An exposed strand edge, a patch of hydrophobic side chains and a scattering of charges lie close together on the YfiR family protein of Parazoarcus communis. A binder at this site has to reconcile backbone hydrogen bonding, nonpolar packing and electrostatics within one small fold. All structures and changes in binding described here came from computation, not experiment.

Target sequence: MPSCRHLLVSFSLLILPALVQGQWHGDERLARNPLAAGATVMGIAGYTRWPEAPLPLRMCVIGDGDLAESVRLHANRVQSETPLTLRELDPARPDIADCDLVYFGNMSAETVEALLRQLAGKPVLTLGEGAEFCSDGGMFCLDVVDGEIRFSANLDAISRSTLRVNPQVLRISRQLRGQGV

Starting minibinder, 75 residues: MSLADLLARLERIAGKPGIYHISVEPPRPGATPEESLERFRRERREAAASGSRPYLVTLEDNVLDALEKIAERAE

Predicted starting complex, target first:
């Protein structure tokens, strides 16, 4: 009976799931959670007040990238429980009318700058990816640091807008970590 | 405390108007809110002495707890 050699080889193949055990150990779920960026965006929206409360919240997404997909995925998941609509915008012909919130994924910097200029002074929450988005006048810019979602708040843009953002928004990453998101 | 009040407090600590962006990150391991606030003050003093403009300012998230305690006592 080749039981010992068979068992050792089988355990060696199962031990190769050390890569799989890394996946199964999942103790950094927030750091690699495909919903994390979307949860962050919705959390920021929850701390935001519009001059006229949007019901439903008209969420628009434009552009590509992993964080933009996280936003789409999360919004689709919570639509049944949260009064929001999700609309995909075409970067070639972006129609930003009827948006209360616009998430900017990856796309040309020229188009981002032009859209932010059109949105200036309007009660629209703007979020995007990377420090350049905030430098271009976006309100919140997301980043991934050590597998975790971080964000920066452009306080000047927010304070000059007609939106009112609760400063507790700056604690949202700590709150999400505590909730296992 | 409003977001405008927060901005005004951070600008006073920074010693210059023009804090535009705040990036929030976890505190250093074991840091109290008061220690994180003192680090923020020190780093802003050093930036001001070097003439740096604070366009992006990193804030440990427990600094907000220290600022809230100060605001509550000043009531």
């Amino acid at each position: 009976m080749p039981s010992c050699r068979h068992l050792l080889v089988s355990f060696s193949l199962l031990i190769l799931p050390a890569l799989v055990q890394g996946q199964w150990h999942g103790d950094e779920r927030l750091a690699r959670n495909p919903l994390a960026a979307g949860a962050t965006v919705m959390g920021i929206a929850g701390y935001t007040r519009w001059p006229e409360a949007p019901l439903p919240l008209r969420m628009c997404v434009i552009g590509d990238g992993d964080l933009a997909e996280s936003v789409r995925l999360h919004a689709n998941r919570v639509q049944s429980e949260t009064p929001l609509t999700l609309r995909e915008l075409d970067p070639a012909r972006p129609d930003i009318a009827d948006c209360d919130l616009v998430y900017f994924g990856n796309m040309s910097a020229e188009t981002v700058e032009a859209l932010l200029r059109q949105l200036a002074g309007k009660p629209v929450l703007t979020l995007g990816e990377g420090a350049e988005f905030c430098s271009d006048g976006g309100m919140f810019c997301l980043d991934v640091v050590d597998g975790e979602i971080r964000f920066s708040a452009n306080l000047d843009a927010i304070s000059r807008s007609t939106l009112r953002v609760n400063p507790q928004v700056l604690r949202i990453s700590r709150q999400l970590r505590g909730q296992g998101v | 405390m409003s977001l405008a009040d927060l901005l005004a407090r951070l600008e006073r600590i920074a010693g210059k108007p023009g804090i535009y962006h705040i990036s929030v990150e976890p505190p250093r391991p074991g840091a109290t809110p008061e220690e994180s606030l003192e680090r923020f003050r020190r780093e802003r003093r050093e930036a001001a002495a070097s003439g740096s403009r604070p366009y992006l300012v990193t804030l440990e998230d427990n600094v907000l707890d220290a600022l809230e305690k100060i605001a509550e006592r000043a009531e």

In the starting model, the binder's Tyr20 and Ile22 formed backbone hydrogen bonds with target Leu155 and Ala153. Its first helix laid Leu3 and Leu7 against the hydrophobic patch, and its third helix reached target Gln168 and Arg171. Each round was compared with the incumbent, the best design up to that point.

Round 1 combined S2Y with I22L and left computed binding about level. Ser2 had only grazed target Pro167, whereas the tyrosine hydrogen-bonded to target Arg49 and rested on Arg164. Leu22, on the binder's strand, kept target Leu155 and reached Leu170 but lost the backbone bond to Ala153. Gains and losses may have cancelled, and the starting design stayed.

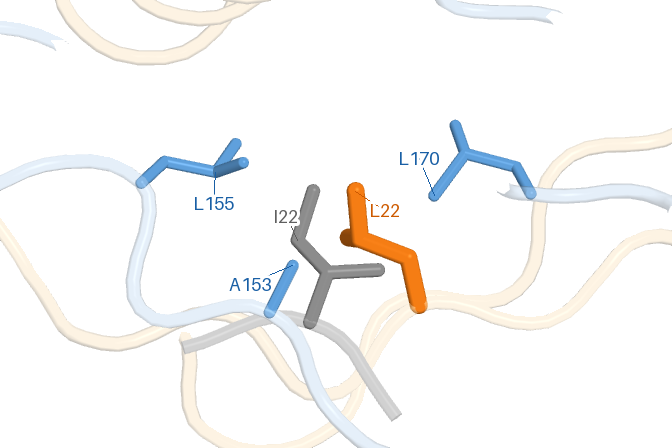
I22L beside target Ala153, Leu155 and Leu170, with the old side chain gray, the new one orange and target residues blue. In every panel, a dashed line is a polar contact in that particular model; some don't hold up in repeat predictions, and the text doesn't count them.

With A49E in round 2, predicted affinity was essentially unchanged. Neither alanine nor glutamate at this position in the second helix made steady contact with the target, and the substitution was not kept.

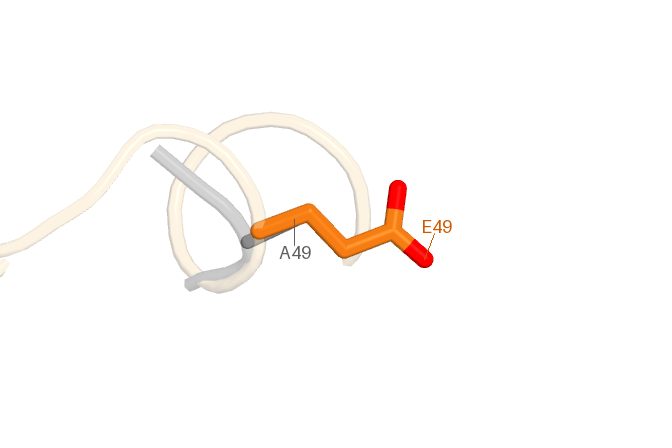
A49E, with the old binder laid onto the new pose and no target residue near enough to draw.

Round 3 paired L7Y with S23A and scored below the incumbent. Leu7 had packed against target Leu155, while Ser23 skimmed Phe151 and Ser152. The variant could not be placed reliably, so crowding by the larger tyrosine is only a possibility.

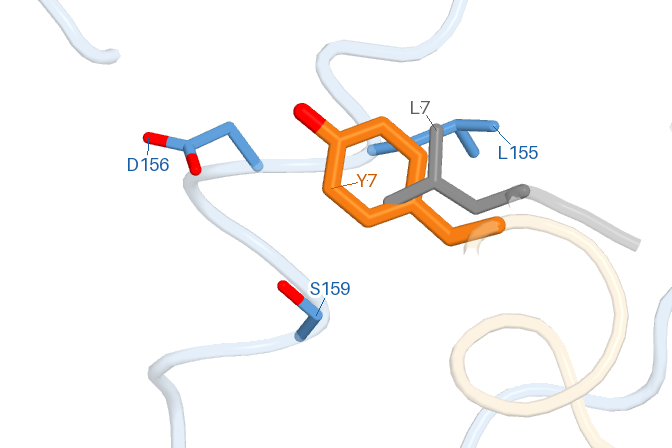
L7Y with target Leu155, Asp156 and Ser159.

In round 4, L3I and S23M together raised computed binding. Ile3 retained the leucine's contacts with target Leu155, Ile158, Val165 and Pro167 and added Ser159, while Met23 reached the side chain of target Arg150. Either the beta-branched shape or the longer methionine could have improved the fit. This variant became the incumbent.

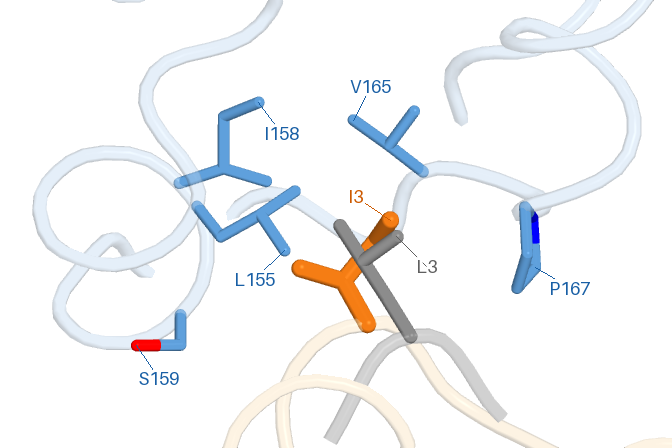
L3I among target Leu155, Ile158, Ser159, Val165 and Pro167.

Predicted affinity fell sharply in round 5 with E25D and L64Q. Glu25 had no steady partner in the incumbent, but Leu64, in the third helix, lay against target Arg171. A leucine can cover the hydrocarbon stem of an arginine better than a polar glutamine can, though no dependable pose emerged to support that explanation.

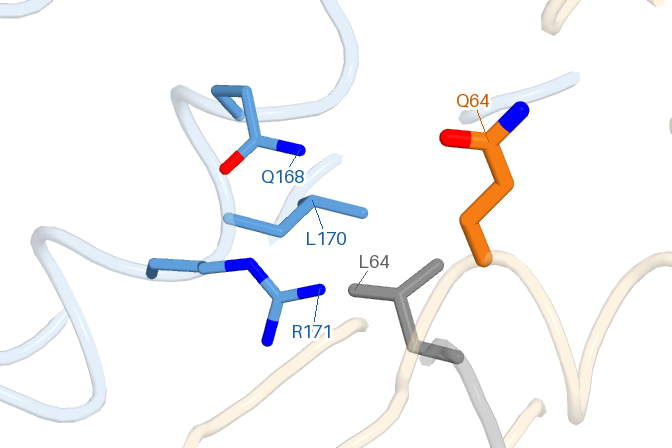
L64Q near target Gln168, Leu170 and Arg171, with the variant laid onto the earlier pose.

Round 6, I3R with R53M, was predicted to destabilize the complex severely. Arg53 had sat in a loop without lasting target contact, whereas Ile3 filled the hydrophobic patch. Putting a charge among those nonpolar side chains is the likelier cause, but the variant's placement was uncertain and the substitutions were not separated.

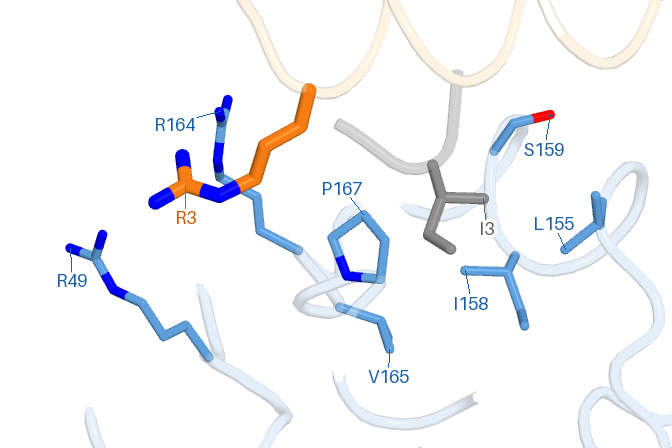
I3R laid onto the earlier pose, with target residues including Leu155, Ile158, Val165 and Pro167.

E25Q, alone in round 7, lowered computed binding. The glutamate had lacked a steady contact and the glutamine merely brushed target Arg150, so the contacts do not explain the drop. Glu25 had formed a salt bridge with that arginine in the starting model, and neutralizing it may have removed a looser attraction.

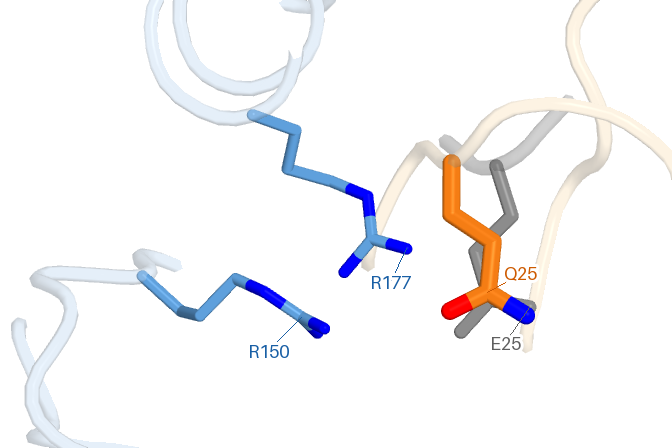
E25Q with target Arg150 and Arg177.

Round 8 brought I3L and I19Y, and scored far below the incumbent. Ile3 had occupied the hydrophobic patch and Ile19, in the loop before the strand, had leaned on target Asp156. No trustworthy pose was found. Because the starting design had accommodated Leu3, the bulky tyrosine may have contributed.

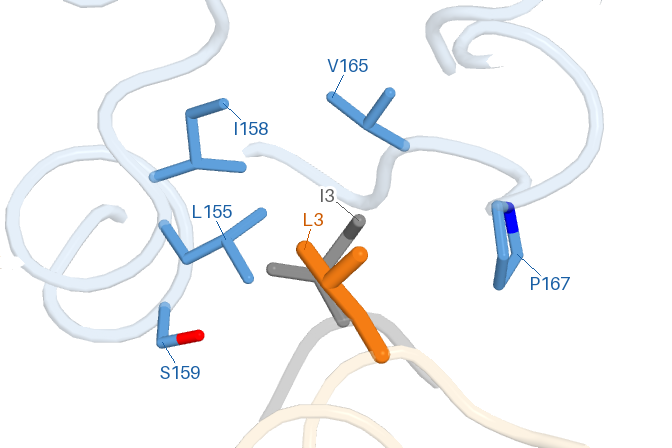
I3L with target Leu155, Ile158, Ser159, Val165 and Pro167.

Predicted affinity rose in round 9 with H21N. On the binder's strand, histidine had touched target Cys134, Ser135 and Asn154, while asparagine kept only Cys134. Fewer contacts can be preferable, and here a smaller polar side chain may have let the strand settle more comfortably. Asn21 joined Ile3 and Met23 in the incumbent.

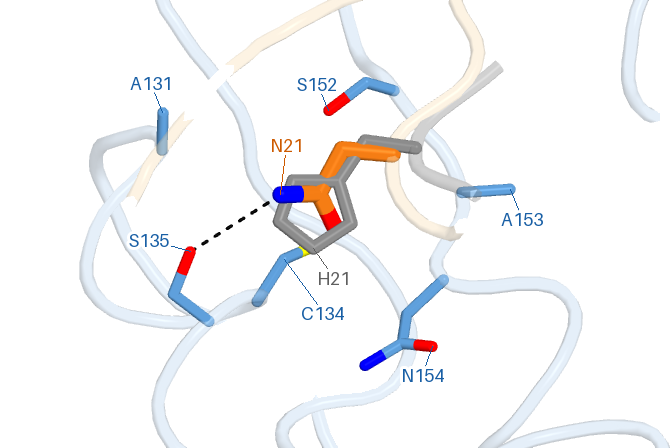
H21N with nearby target residues, including Cys134, Ser135 and Asn154.

Round 10 introduced E25L and P54D, and computed binding went down steeply. In the incumbent, Glu25 formed a salt bridge with target Arg150, and the loop residue Pro54 rested on target Ala131 and Glu132. Leucine cannot make that bridge, and aspartate could be repelled by Glu132, but the variant's pose was too doubtful to check either idea.

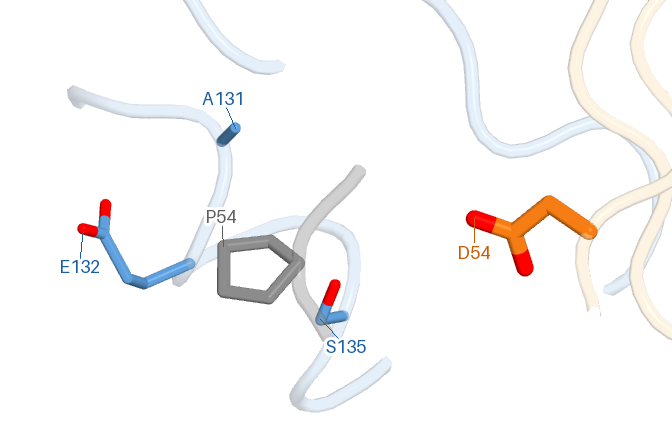
P54D near target Ala131, Glu132 and Ser135, with the variant laid onto the earlier pose.

L7S, in round 11, caused a large fall in predicted affinity. Leucine had pressed against target Leu155 and Asp156, which the small, polar serine scarcely reached. The binder's Arg53 gained a hydrogen bond to the backbone of target Ser135 and a salt bridge with Asp136, yet these apparently could not make up for the lost packing.

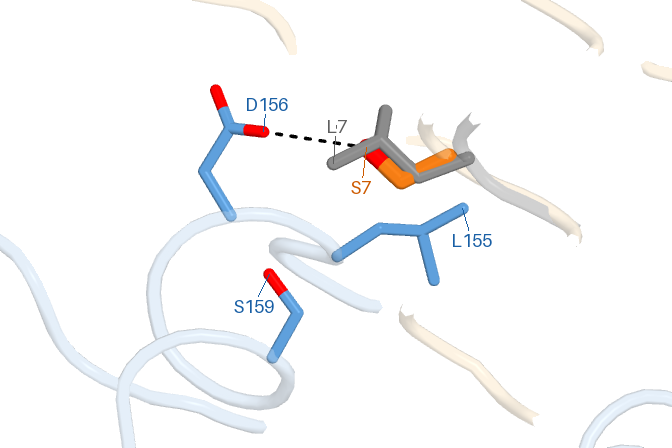
L7S with target Leu155, Asp156 and Ser159.

Round 12 coupled I3L with P54V and also scored far lower, without a reliable pose. It altered both the hydrophobic anchor and the proline lying on target Ala131 and Glu132. Valine may have loosened that loop, but as in round 8, the effect of Leu3 could not be told apart from its partner's.

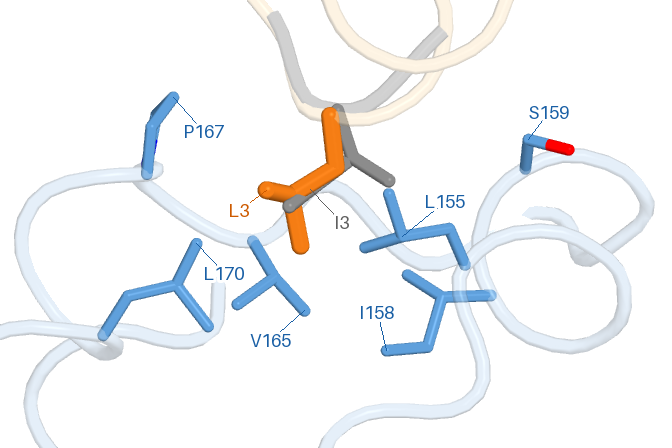
I3L with target Leu155, Ile158, Ser159, Val165, Pro167 and Leu170.

M23S and E68Q, in round 13, were predicted to stabilize the complex. Met23 had covered target Arg150, Phe151 and Ser152, and the restored serine only skimmed the last two. Gln68, in the third helix, gave up the glutamate's hydrogen bond to target Gln168 and its salt bridge with Arg171. The binder's Glu25 also lost its bridge to Arg150, while Ile19 gained contact with target Asp156. These mostly subtractive changes do not account for the gain, but both substitutions entered the incumbent.

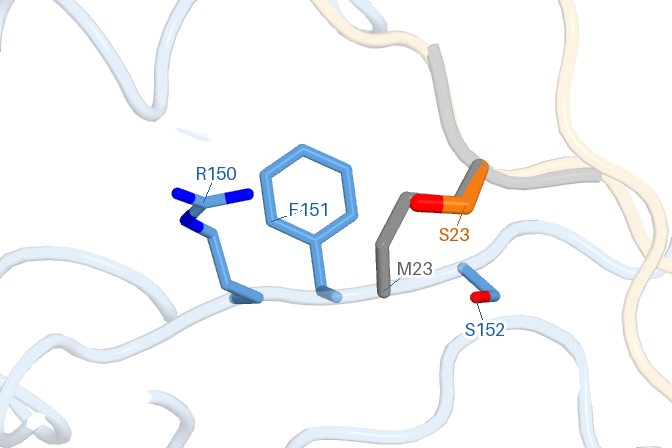
M23S with target Arg150, Phe151 and Ser152.

Computed binding dropped heavily in round 14 with L6F and L7V. Position 6 moved from target Leu155 to Pro167 and Leu170, and the shorter Val7 kept Leu155 but lost Asp156. The binder's Val24 gained a backbone bond to target Phe151, but its Asn21 left Cys134 and its Asp61 lost a salt bridge with Arg171. Reshaping the helix face seems to have shifted the whole interface.

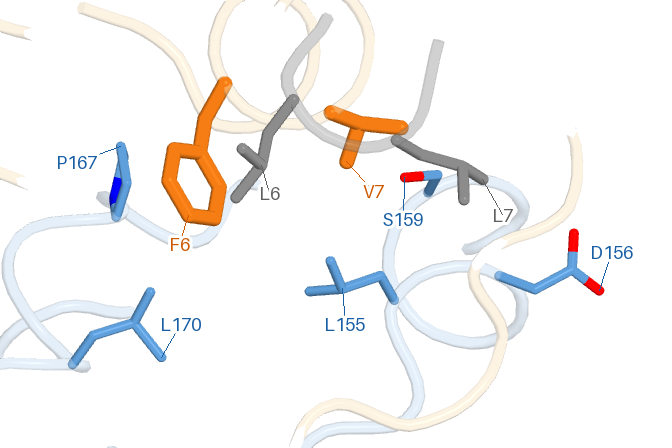
L6F and L7V with target Leu155, Asp156, Ser159, Pro167 and Leu170.

Round 15 tested V24W, which scored far below the incumbent. Valine had touched only target Leu170, while tryptophan extended to Arg171, Ser173 and Arg174. Despite the added contacts, the large ring probably fitted poorly against this target helix.

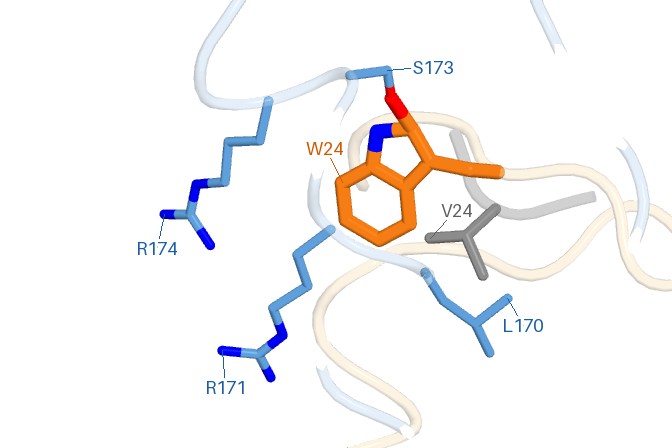
V24W with target Leu170, Arg171, Ser173 and Arg174.

The best design was the round 13 incumbent, carrying L3I, H21N and E68Q, with position 23 back to serine. It had a confidently modelled interface and far higher predicted affinity than the start.

Final sequence: MSIADLLARLERIAGKPGIYNISVEPPRPGATPEESLERFRRERREAAASGSRPYLVTLEDNVLDALQKIAERAE

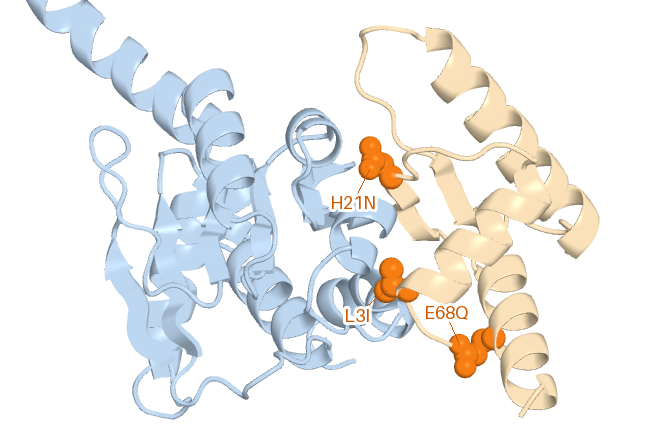
The final complex, with the target pale blue, the binder pale orange and side chains that differ from the start as orange spheres.

For this target, the predictions favor medium-sized aliphatic side chains on the hydrophobic patch: binder Ile3 against target Leu155, Ile158, Val165 and Pro167, Leu6 and Leu7 against Leu155, and a compact Val24 against Leu170. The best model paired the backbones of binder Tyr20 and Ile22 with target Leu155 and Ala153, and asparagine was preferred to histidine between them. At the edges, binder Pro54 rested on target Ala131 and Glu132, Leu64 covered Arg171, and Asp61 bridged Arg171 and Arg174. Glutamate was favored over glutamine at binder position 25, while position 68 did not need a charge.

The clearest things to avoid are serine at binder position 7 and tryptophan at 24. Charge at position 3, aromatics at 6, 7 or 19, and replacement of Pro54 or Leu64 also accompanied lower predicted affinity, although each was tested only alongside another substitution.